Q: The target is a bacterial nuclear transport factor 2 family protein: MNDNEMSNLITSYIEAYNDFDVEGMLRLLHEKVVFRNISNGVVDTETKGIEEFRMLAEQSAKLFAQRRQTIKEMTIDGDRAEIEIDYVGTPAIDLPNGLKAGETIRLGGKSIFYVKNGKIIVLEDHS

The starting nanobody, numbered sequentially, is: QVQLVESGGGLVQPGRSLRLSCAASGYISRYAALAWYRQAPGKQRELVASILIGGIEIYADSVKGRFTISRDNGKNTVYLQMNSLKPEDTAVYYCNVGIEEYWGQGTQVTVSS

Predicted structure:
């Protein structure tokens, strides 16, 4: 992929995430996608393959009344891209005697994308 | 299918600490939320603490600053460190994985002089 195609792929993924469009996210992923969430240097969440990612993405979409990633910087090198992001999220869990819409949380972070055959095959979220 | 087994409950005096453990039979790293709930006699089950995807920690106002939720993915275990325990913390504590999907059997915590 050229750099413009990489940028469009990543931007489309972030837009789908922000729109709570899980199917839109999945269409951009390789069947064998690996997702990792890394917090303070520790992998706390990992999925292997598109079906595990689907389950996680559907759960994650239910946990937030609001979520938004804003791309601050993007660096593309071949089939690898790295973005700096600002994250805003408002947790809301619809559970018995559960959490009401929670405090808005603002985080900075980094996401690393690896692409194969025009699809995201590795996604790592660092914070 | 994930099975959850809580442990570490007991009878303690006010001001003391307990650490609850929740051992899972499967990988806890696949789920967007790990949580502890509690239910006191005659009351509704309430959220105590949760770890969400992204490392976001949520605490009930009544336990903020006293309780800490944590995880060890290598051991497939979720923990609740409970410091400065009060009589109103007396309840059965339940582990939850995958929002409402999987629940443990509960462990009793009793805080009494």
């Amino acid at each position: 992929m050229n750099d413009n195609e990489m940028s469009n792929l990543i931007t489309s993924y972030i837009e789908a995430y922000n729109d709570f469009d899980v199917e839109g996210m999945l269409r951009l992923l390789h069947e064998k996608v690996v997702f990792r969430n890394i917090s303070n240097g520790v992998v706390d969440t990992e999925t292997k393959g598109i079906e595990e990612f689907r389950m996680l993405a559907e759960q994650s979409a239910k946990l937030f009344a609001q979520r938004r990633q804003t791309i601050k910087e993007m660096t593309i090198d071949g089939d690898r891209a790295e973005i700096e992001i600002d994250y805003v999220g408002t947790p809301a869990i619809d559970l018995p005697n559960g959490l009401k819409a929670g405090e808005t949380i603002r985080l900075g972070g980094k996401s690393i994308f690896y692409v194969k055959n025009g699809k995201i095959i590795v996604l790592e979220d660092h914070s | 299918q994930v099975q959850l087994v809580e442990s570490g409950g007991g009878l303690v005096q006010p001001g003391r600490s307990l650490r609850l453990s929740c051992a899972a039979s499967g990988y806890i790293s696949r789920y967007a939320a790990l949580a502890w709930y509690r239910q006191a006699p005659g009351k509704q089950r309430e959220l105590v603490a949760s770890i969400l995807i992204g490392g976001i920690e949520i605490y009930a106002d009544s336990v903020k600053g006293r309780f800490t939720i944590s995880r060890d993915n290598g051991k497939n275990t979720v923990y609740l460190q409970m410091n400065s325990l009060k009589p109103e913390d007396t309840a059965v504590y339940y582990c939850n994985v995958g929002i409402e999907e999987y629940w443990g059997q509960g462990t009793q915590v009793t805080v009494s002089s």

A: Every structure here is a computed prediction, as is every verdict on whether a change strengthens, weakens or maintains binding.

Q: What do the binder substitutions Y31→F and A32→R in CDR1, with I53→V in CDR2, do?

A: They bring a large predicted loss, with no reliable placement on the target, so the starting design remains the reference. There, binder A32 fits against target Q59 and S60, where arginine may be too bulky. Valine shortens binder I53, which rests on target F35 and L56, while phenylalanine removes the hydroxyl from the lightly engaged Y31.

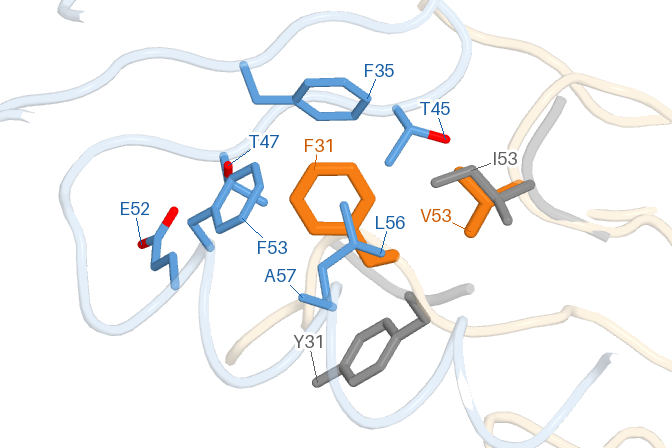
Binder I53→V and Y31→F are overlaid on the reference pose near target F35, T45 and L56, with old side chains gray, new ones orange and target residues blue. Each close-up shows one of several predicted models, with close polar atoms joined by dashes; the text goes by what most predictions agree on, which may be fewer bonds.

Q: How about Y31→W, with I99→P and E100→Y in CDR3?

A: The predicted loss is large, and the binding position becomes uncertain. Binder I99 normally lies against target Q59, L63 and L95, and E100 against target L95 and P96. Proline could bend that loop away, and the larger rings at 31 and 100 may not fit.

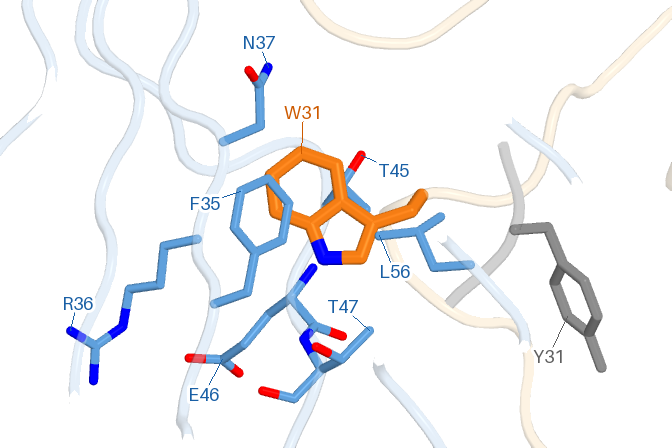
Binder Y31→W is overlaid on the reference pose near target F35, T45 and L56.

Q: And Y31→L, A32→R and I58→P?

A: This mutant suffers a large predicted loss and has no dependable pose. Arginine again replaces a small interface residue, and leucine removes the ring at 31. Proline might distort the CDR2 strand that sets binder I58 against target P91.

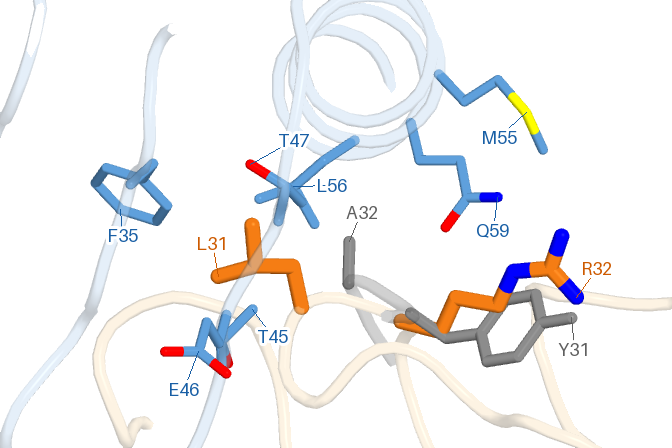
Binder A32→R and Y31→L are overlaid on the reference pose near target L56 and Q59.

Q: What happens with G55→Q, G98→T and E100→Y?

A: A large loss is predicted, without a credible complex. Binder G55 only grazes target N37, S39 and D44, and binder G98 brushes target Q59. Added side chains might strain these loops, or tyrosine might disturb the contact with target L95 and P96.

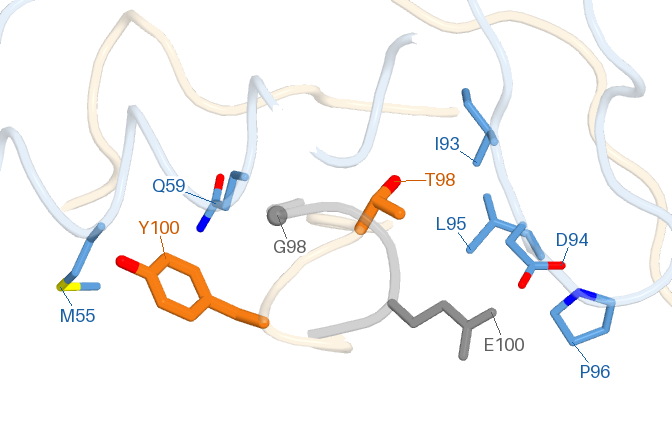
Binder E100→Y and G98→T are overlaid on the reference pose near target Q59, L95 and P96.

Q: How do S29→G, R30→Y and E100→L fare?

A: They give a large predicted loss and an unresolved binding mode. Tyrosine cannot reproduce the salt bridge from binder R30 to E52 on a target helix. Glycine may loosen the backbone hydrogen bond between binder S29 and target E46, while leucine removes a CDR3 charge.

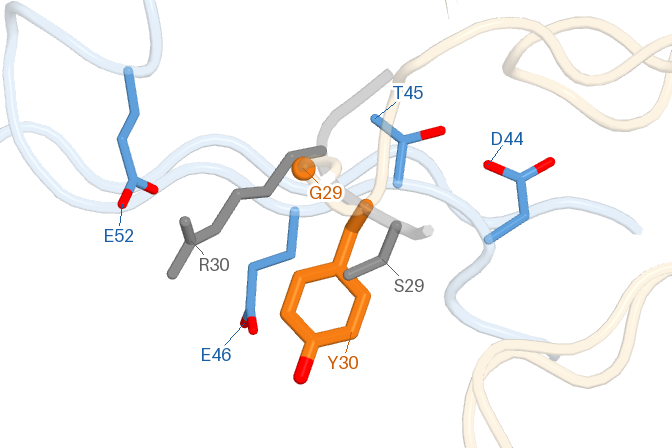
Binder R30→Y and S29→G are overlaid on the reference pose near target E46 and E52.

Q: What about S29→T, R30→K and G98→S?

A: The result is a large predicted loss, with no trustworthy pose. Lysine keeps the positive charge facing target E52, threonine keeps serine's hydroxyl, and serine adds little bulk near target Q59. The old contacts don't explain so large an effect.

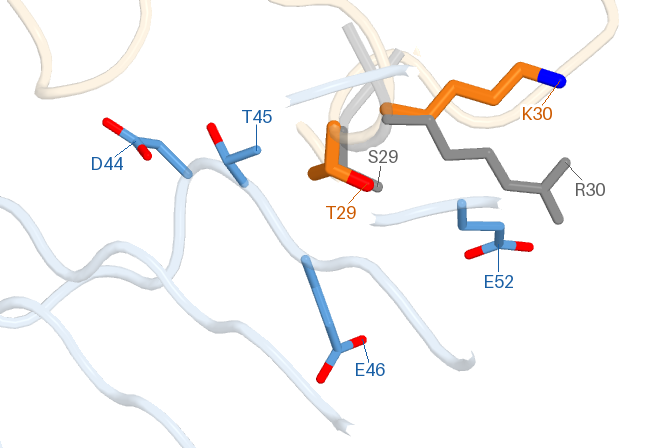
Binder R30→K and S29→T are overlaid on the reference pose near target E46 and E52.

Q: What comes of S29→I, L52→F and G55→F?

A: A large predicted loss follows, and the binder finds no clear seat. All three add bulk: beside target E46, against target L63, and near target N37 and D44, respectively. Crowding is plausible, but cannot be pinned on one substitution.

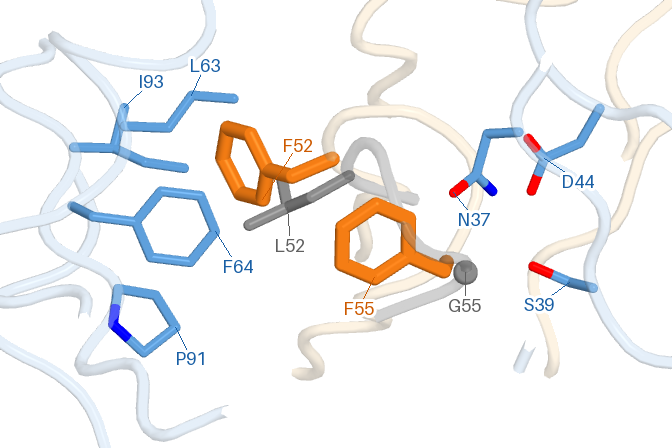
Binder L52→F and G55→F are overlaid on the reference pose near target N37, D44 and L63.

Q: And S29→G, A33→G and I58→S?

A: Here the prediction is a large loss, with the placement in doubt. Binder A33 loses the methyl group touching target L63, and serine offers little nonpolar surface to target P91. The glycines may also make CDR1 too flexible.

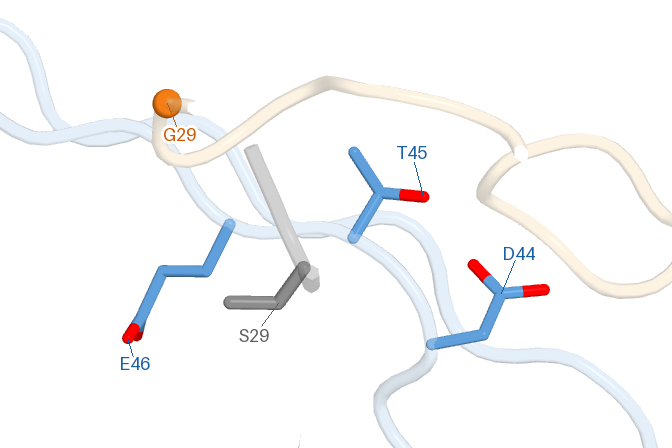
Binder S29→G is overlaid on the reference pose near target D44, T45 and E46.

Q: What do A32→P, L52→I and I58→F do?

A: They cause a large predicted loss, leaving the new contacts unreliable. Binder A32 makes a backbone hydrogen bond to target Q59, which proline, rigid and lacking an amide hydrogen, could disrupt. The other substitutions keep hydrophobic side chains for target L63 and P91, though with different shapes.

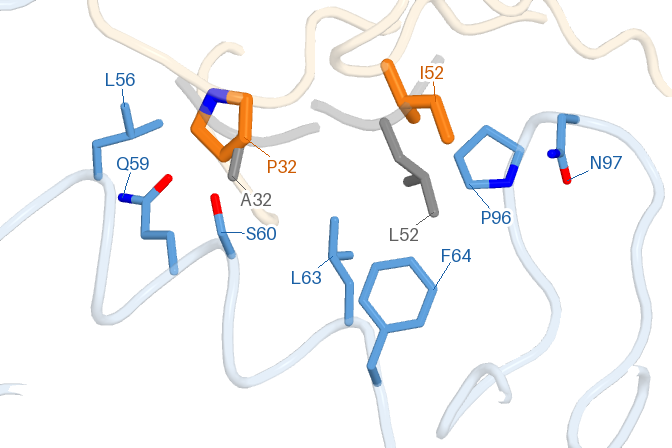
Binder A32→P and L52→I are shown near target Q59, S60 and L63.

Q: How about S29→D, R30→Y and I58→P?

A: The predicted loss is large, and no pose is convincing. Aspartate adds negative charge near target E46 just as tyrosine removes the partner of target E52, probably a poor match for this acidic patch. Proline could also unsettle the contact with target P91.

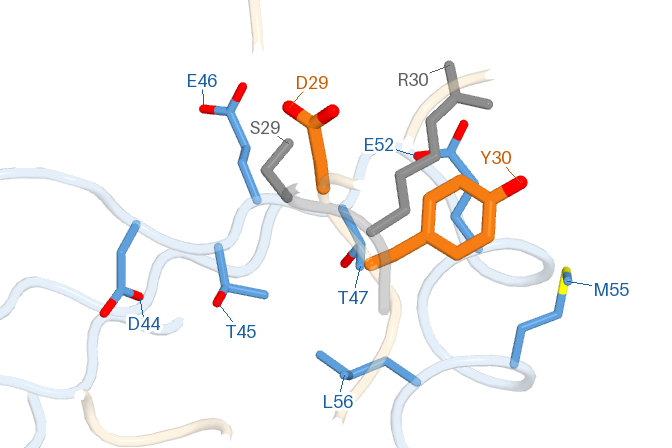
Binder R30→Y and S29→D are shown near target D44, E46 and E52.

Q: What follows from A32→S, I53→T and G98→A?

A: This mutant shows a large predicted loss and no settled position. Threonine puts a hydroxyl where binder I53 meets target F35 and L56, and burying an unpaired polar group is generally costly. The small additions at 32 and 98, both near target Q59, could contribute too.

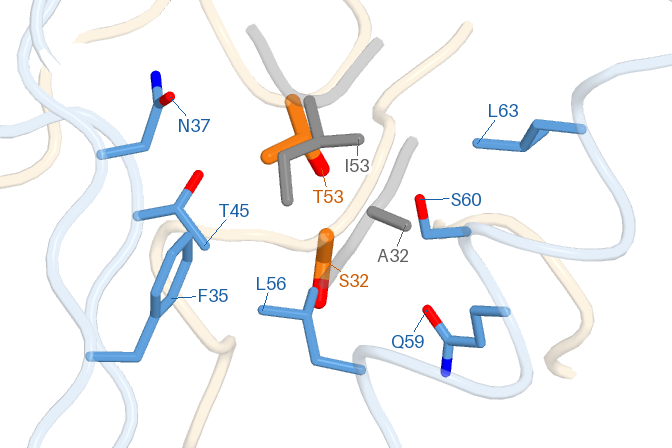
Binder I53→T and A32→S are overlaid on the reference pose near target F35, L56 and Q59.

Q: And S29→R, G54→S and G98→S?

A: Predicted binding takes a large loss, with no reliable complex. Binder S29 bonds to target E46 through its backbone, and G54 and G98 hardly engage the target, so their contacts offer no clear explanation.

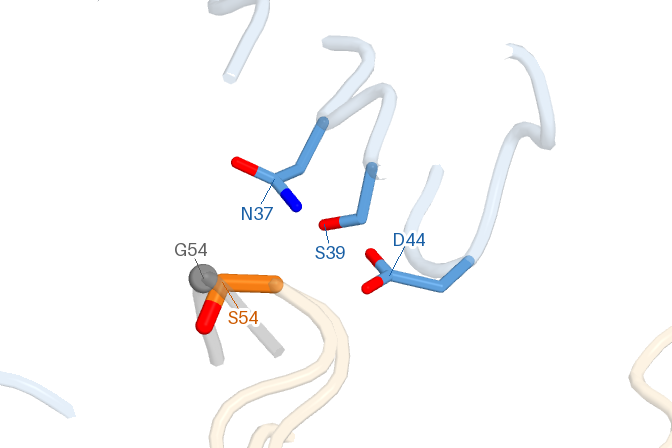
Binder G54→S is overlaid on the reference pose near target N37, S39 and D44.

Q: How do R30→D, Y31→D and I99→A perform?

A: They produce a large predicted loss and an uncertain fit. The salt bridge to target E52 gives way to likely repulsion from neighboring aspartates. Alanine also removes most of the side chain that meets target L63 and L95.

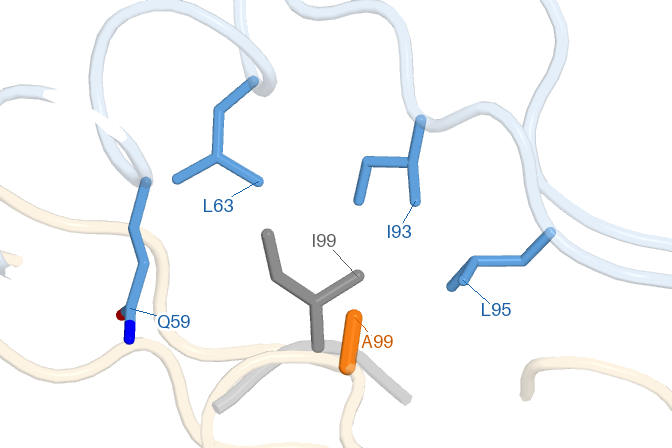
Binder I99→A is overlaid on the reference pose near target Q59, L63 and L95.

Q: What about G54→Y, I56→M and G98→Y?

A: A large loss is predicted, and the pose is undetermined. Methionine replaces the branched binder I56, which sits against target F64 and I105, while big rings replace lightly engaged glycines. Any of these could be responsible.

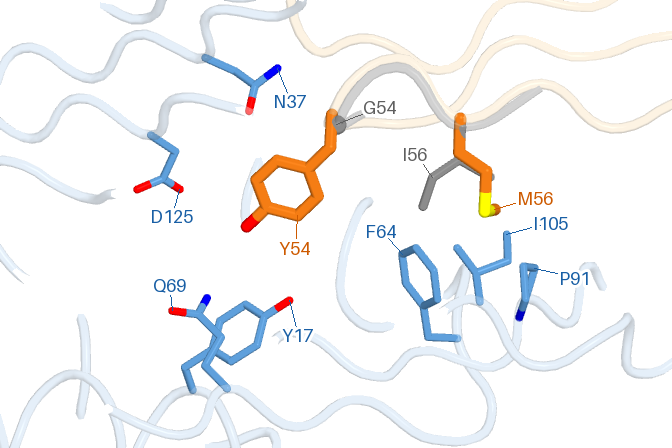
Binder G54→Y and I56→M are overlaid on the reference pose near target Y17, F64 and I105.

Q: What happens with S29→Q, I53→L and I58→W?

A: The outcome is a large predicted loss, with no dependable contacts. Leucine branches differently against target F35 and L56, tryptophan may be oversized for the spot at target P91, and glutamine lengthens the side chain near target E46.

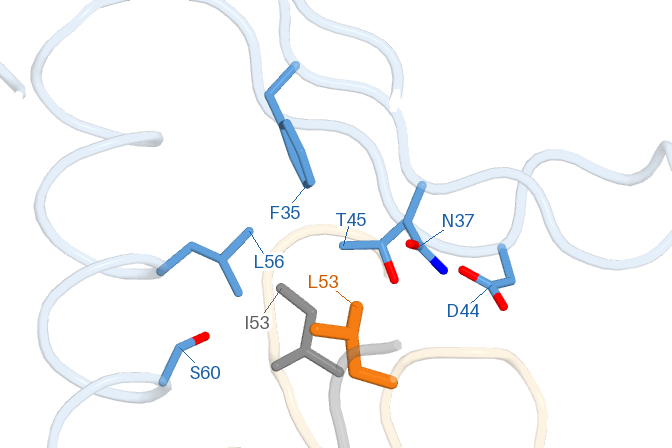
Binder I53→L is shown near target F35, L56 and S60.

Q: And G54→Y, I58→L and I99→L?

A: These give a predicted gain, and the mutant becomes the reference. Where glycine only skimmed the target's sheet, binder Y54 hydrogen-bonds to target Y17 and lies against target Y87. Binder L58 keeps the contact with target P91, while L99 retains target Q59 and L63 and trades L95 for K62. Elsewhere, binder I53 reaches target F64, and R30 fits less closely against target E52.

Tyrosine plausibly fills a pocket that suits a ring with a polar tip. It is not isolated here, though, and its earlier appearance with I56→M and G98→Y shows that it does not guarantee a gain.

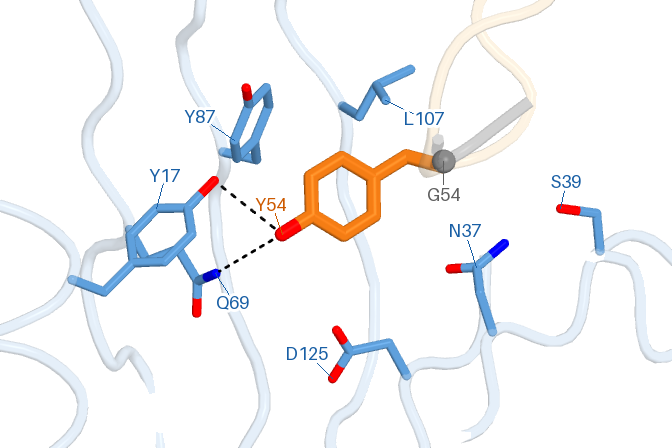
Binder G54→Y is shown with target Y17, Q69 and Y87.

Q: What do R30→K, A33→M and G98→N do to this reference?

A: They yield a further predicted gain, and all three are carried forward. Binder M33 reaches target L63 and I93, where alanine was by now scarcely touching L63, and N98 settles against target Q59. That added packing may outweigh the costs: binder K30 lacks the salt bridge to target E52, A32 loses its hydrogen bond to target Q59, and L52 and L99 pull away from target L63 and Q59, respectively.

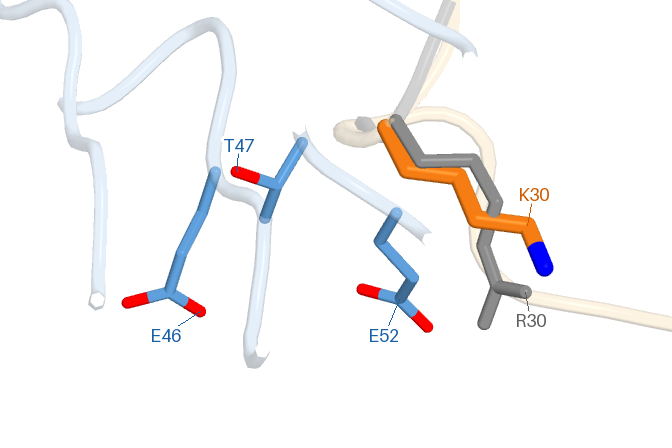
Binder R30→K is shown near target E46, T47 and E52.

Q: How about Y27→S, I53→Y and Y54→R?

A: This is a predicted loss, so the reference stays. Binder Y53 rests on target S60, abandoning isoleucine's hydrophobic partners F35, L56 and F64. Binder R54 keeps tyrosine's contacts with target Q69 and Y87 and adds a salt bridge to target D125, but drops the hydrogen bond to target Y17. Position 27 has no lasting contact either way.

Binder K30 also pairs with target E52, and L52 regains target L63. The new salt bridges apparently cannot make up for what is lost at 53 and 54.

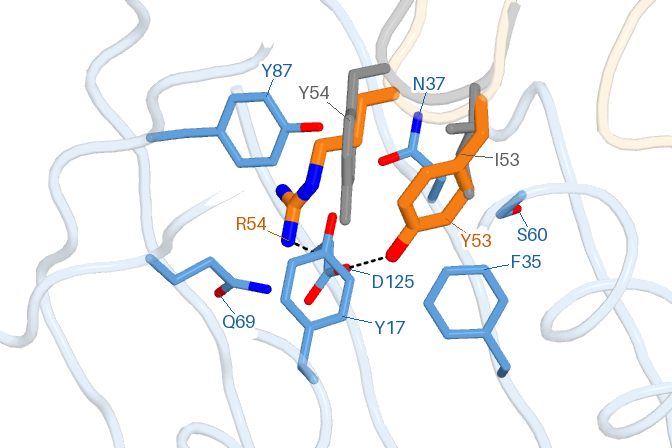
Binder Y54→R and I53→Y are shown with target Y17, F35, S60 and D125.

Q: And L52→I, E57→T and L99→I?

A: A gain is predicted, making this the reference. Binder L52 lay against target P91, whereas I52 also reaches target L63 and F64. Binder I99, restored in place of a loosely engaged leucine, meets target K62 and L63 and makes a backbone hydrogen bond to target Q59. Position 57 stays out of steady contact. Binder K30 forms the salt bridge to target E52 and Y54 gains target F64, while A32 leaves target S60.

Isoleucine's branching may suit this hydrophobic surface, although L52→I also appeared in a losing mutant, so context seems to matter.

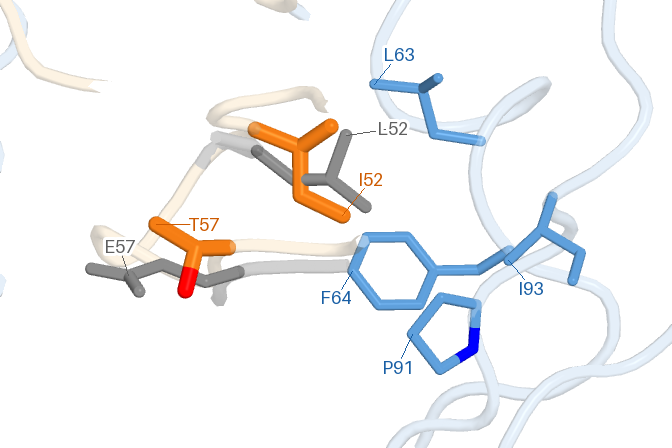
Binder L52→I and E57→T are shown with target L63, F64, P91 and I93.

Q: Which design is best overall?

A: This last reference, with a large predicted gain over the start and a confidently modelled interface. It carries R30→K, A33→M, L52→I, G54→Y, E57→T, I58→L and G98→N: QVQLVESGGGLVQPGRSLRLSCAASGYISKYAMLAWYRQAPGKQRELVASIIIYGITLYADSVKGRFTISRDNGKNTVYLQMNSLKPEDTAVYYCNVNIEEYWGQGTQVTVSS

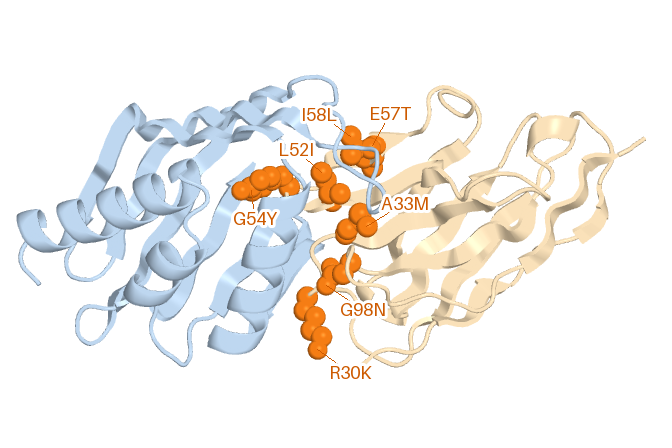
The final complex has the target in pale blue, the binder in pale orange and the side chains that differ from the start as orange spheres.

Q: What does this target want from a binder?

A: The predictions favor hydrophobic coverage of target F35, L56, L63, F64, P91, I93 and I105. The binder supplies it with isoleucines at 52, 53, 56 and 99, methionine at 33 and leucine at 58, while framework L47 and Y37 meet target I93 and L95. They also favor tyrosine at binder 54, bonding to target Y17 and resting on target F64 and Y87.

Around that core, the favored arrangement has a positive side chain at binder 30 for target E52, and a small A32 and polar N98 against target Q59. Binder S29, R71 and N73 hydrogen-bond to the target's backbone at E46 and D44.

The predictions disfavor mutants with acidic residues at binder 29 to 31, prolines at 32, 58 or 99, arginine at 32, or a replacement for I53. Since substitutions always come in groups, these preferences are inferences about combinations, and no single change is established as the cause.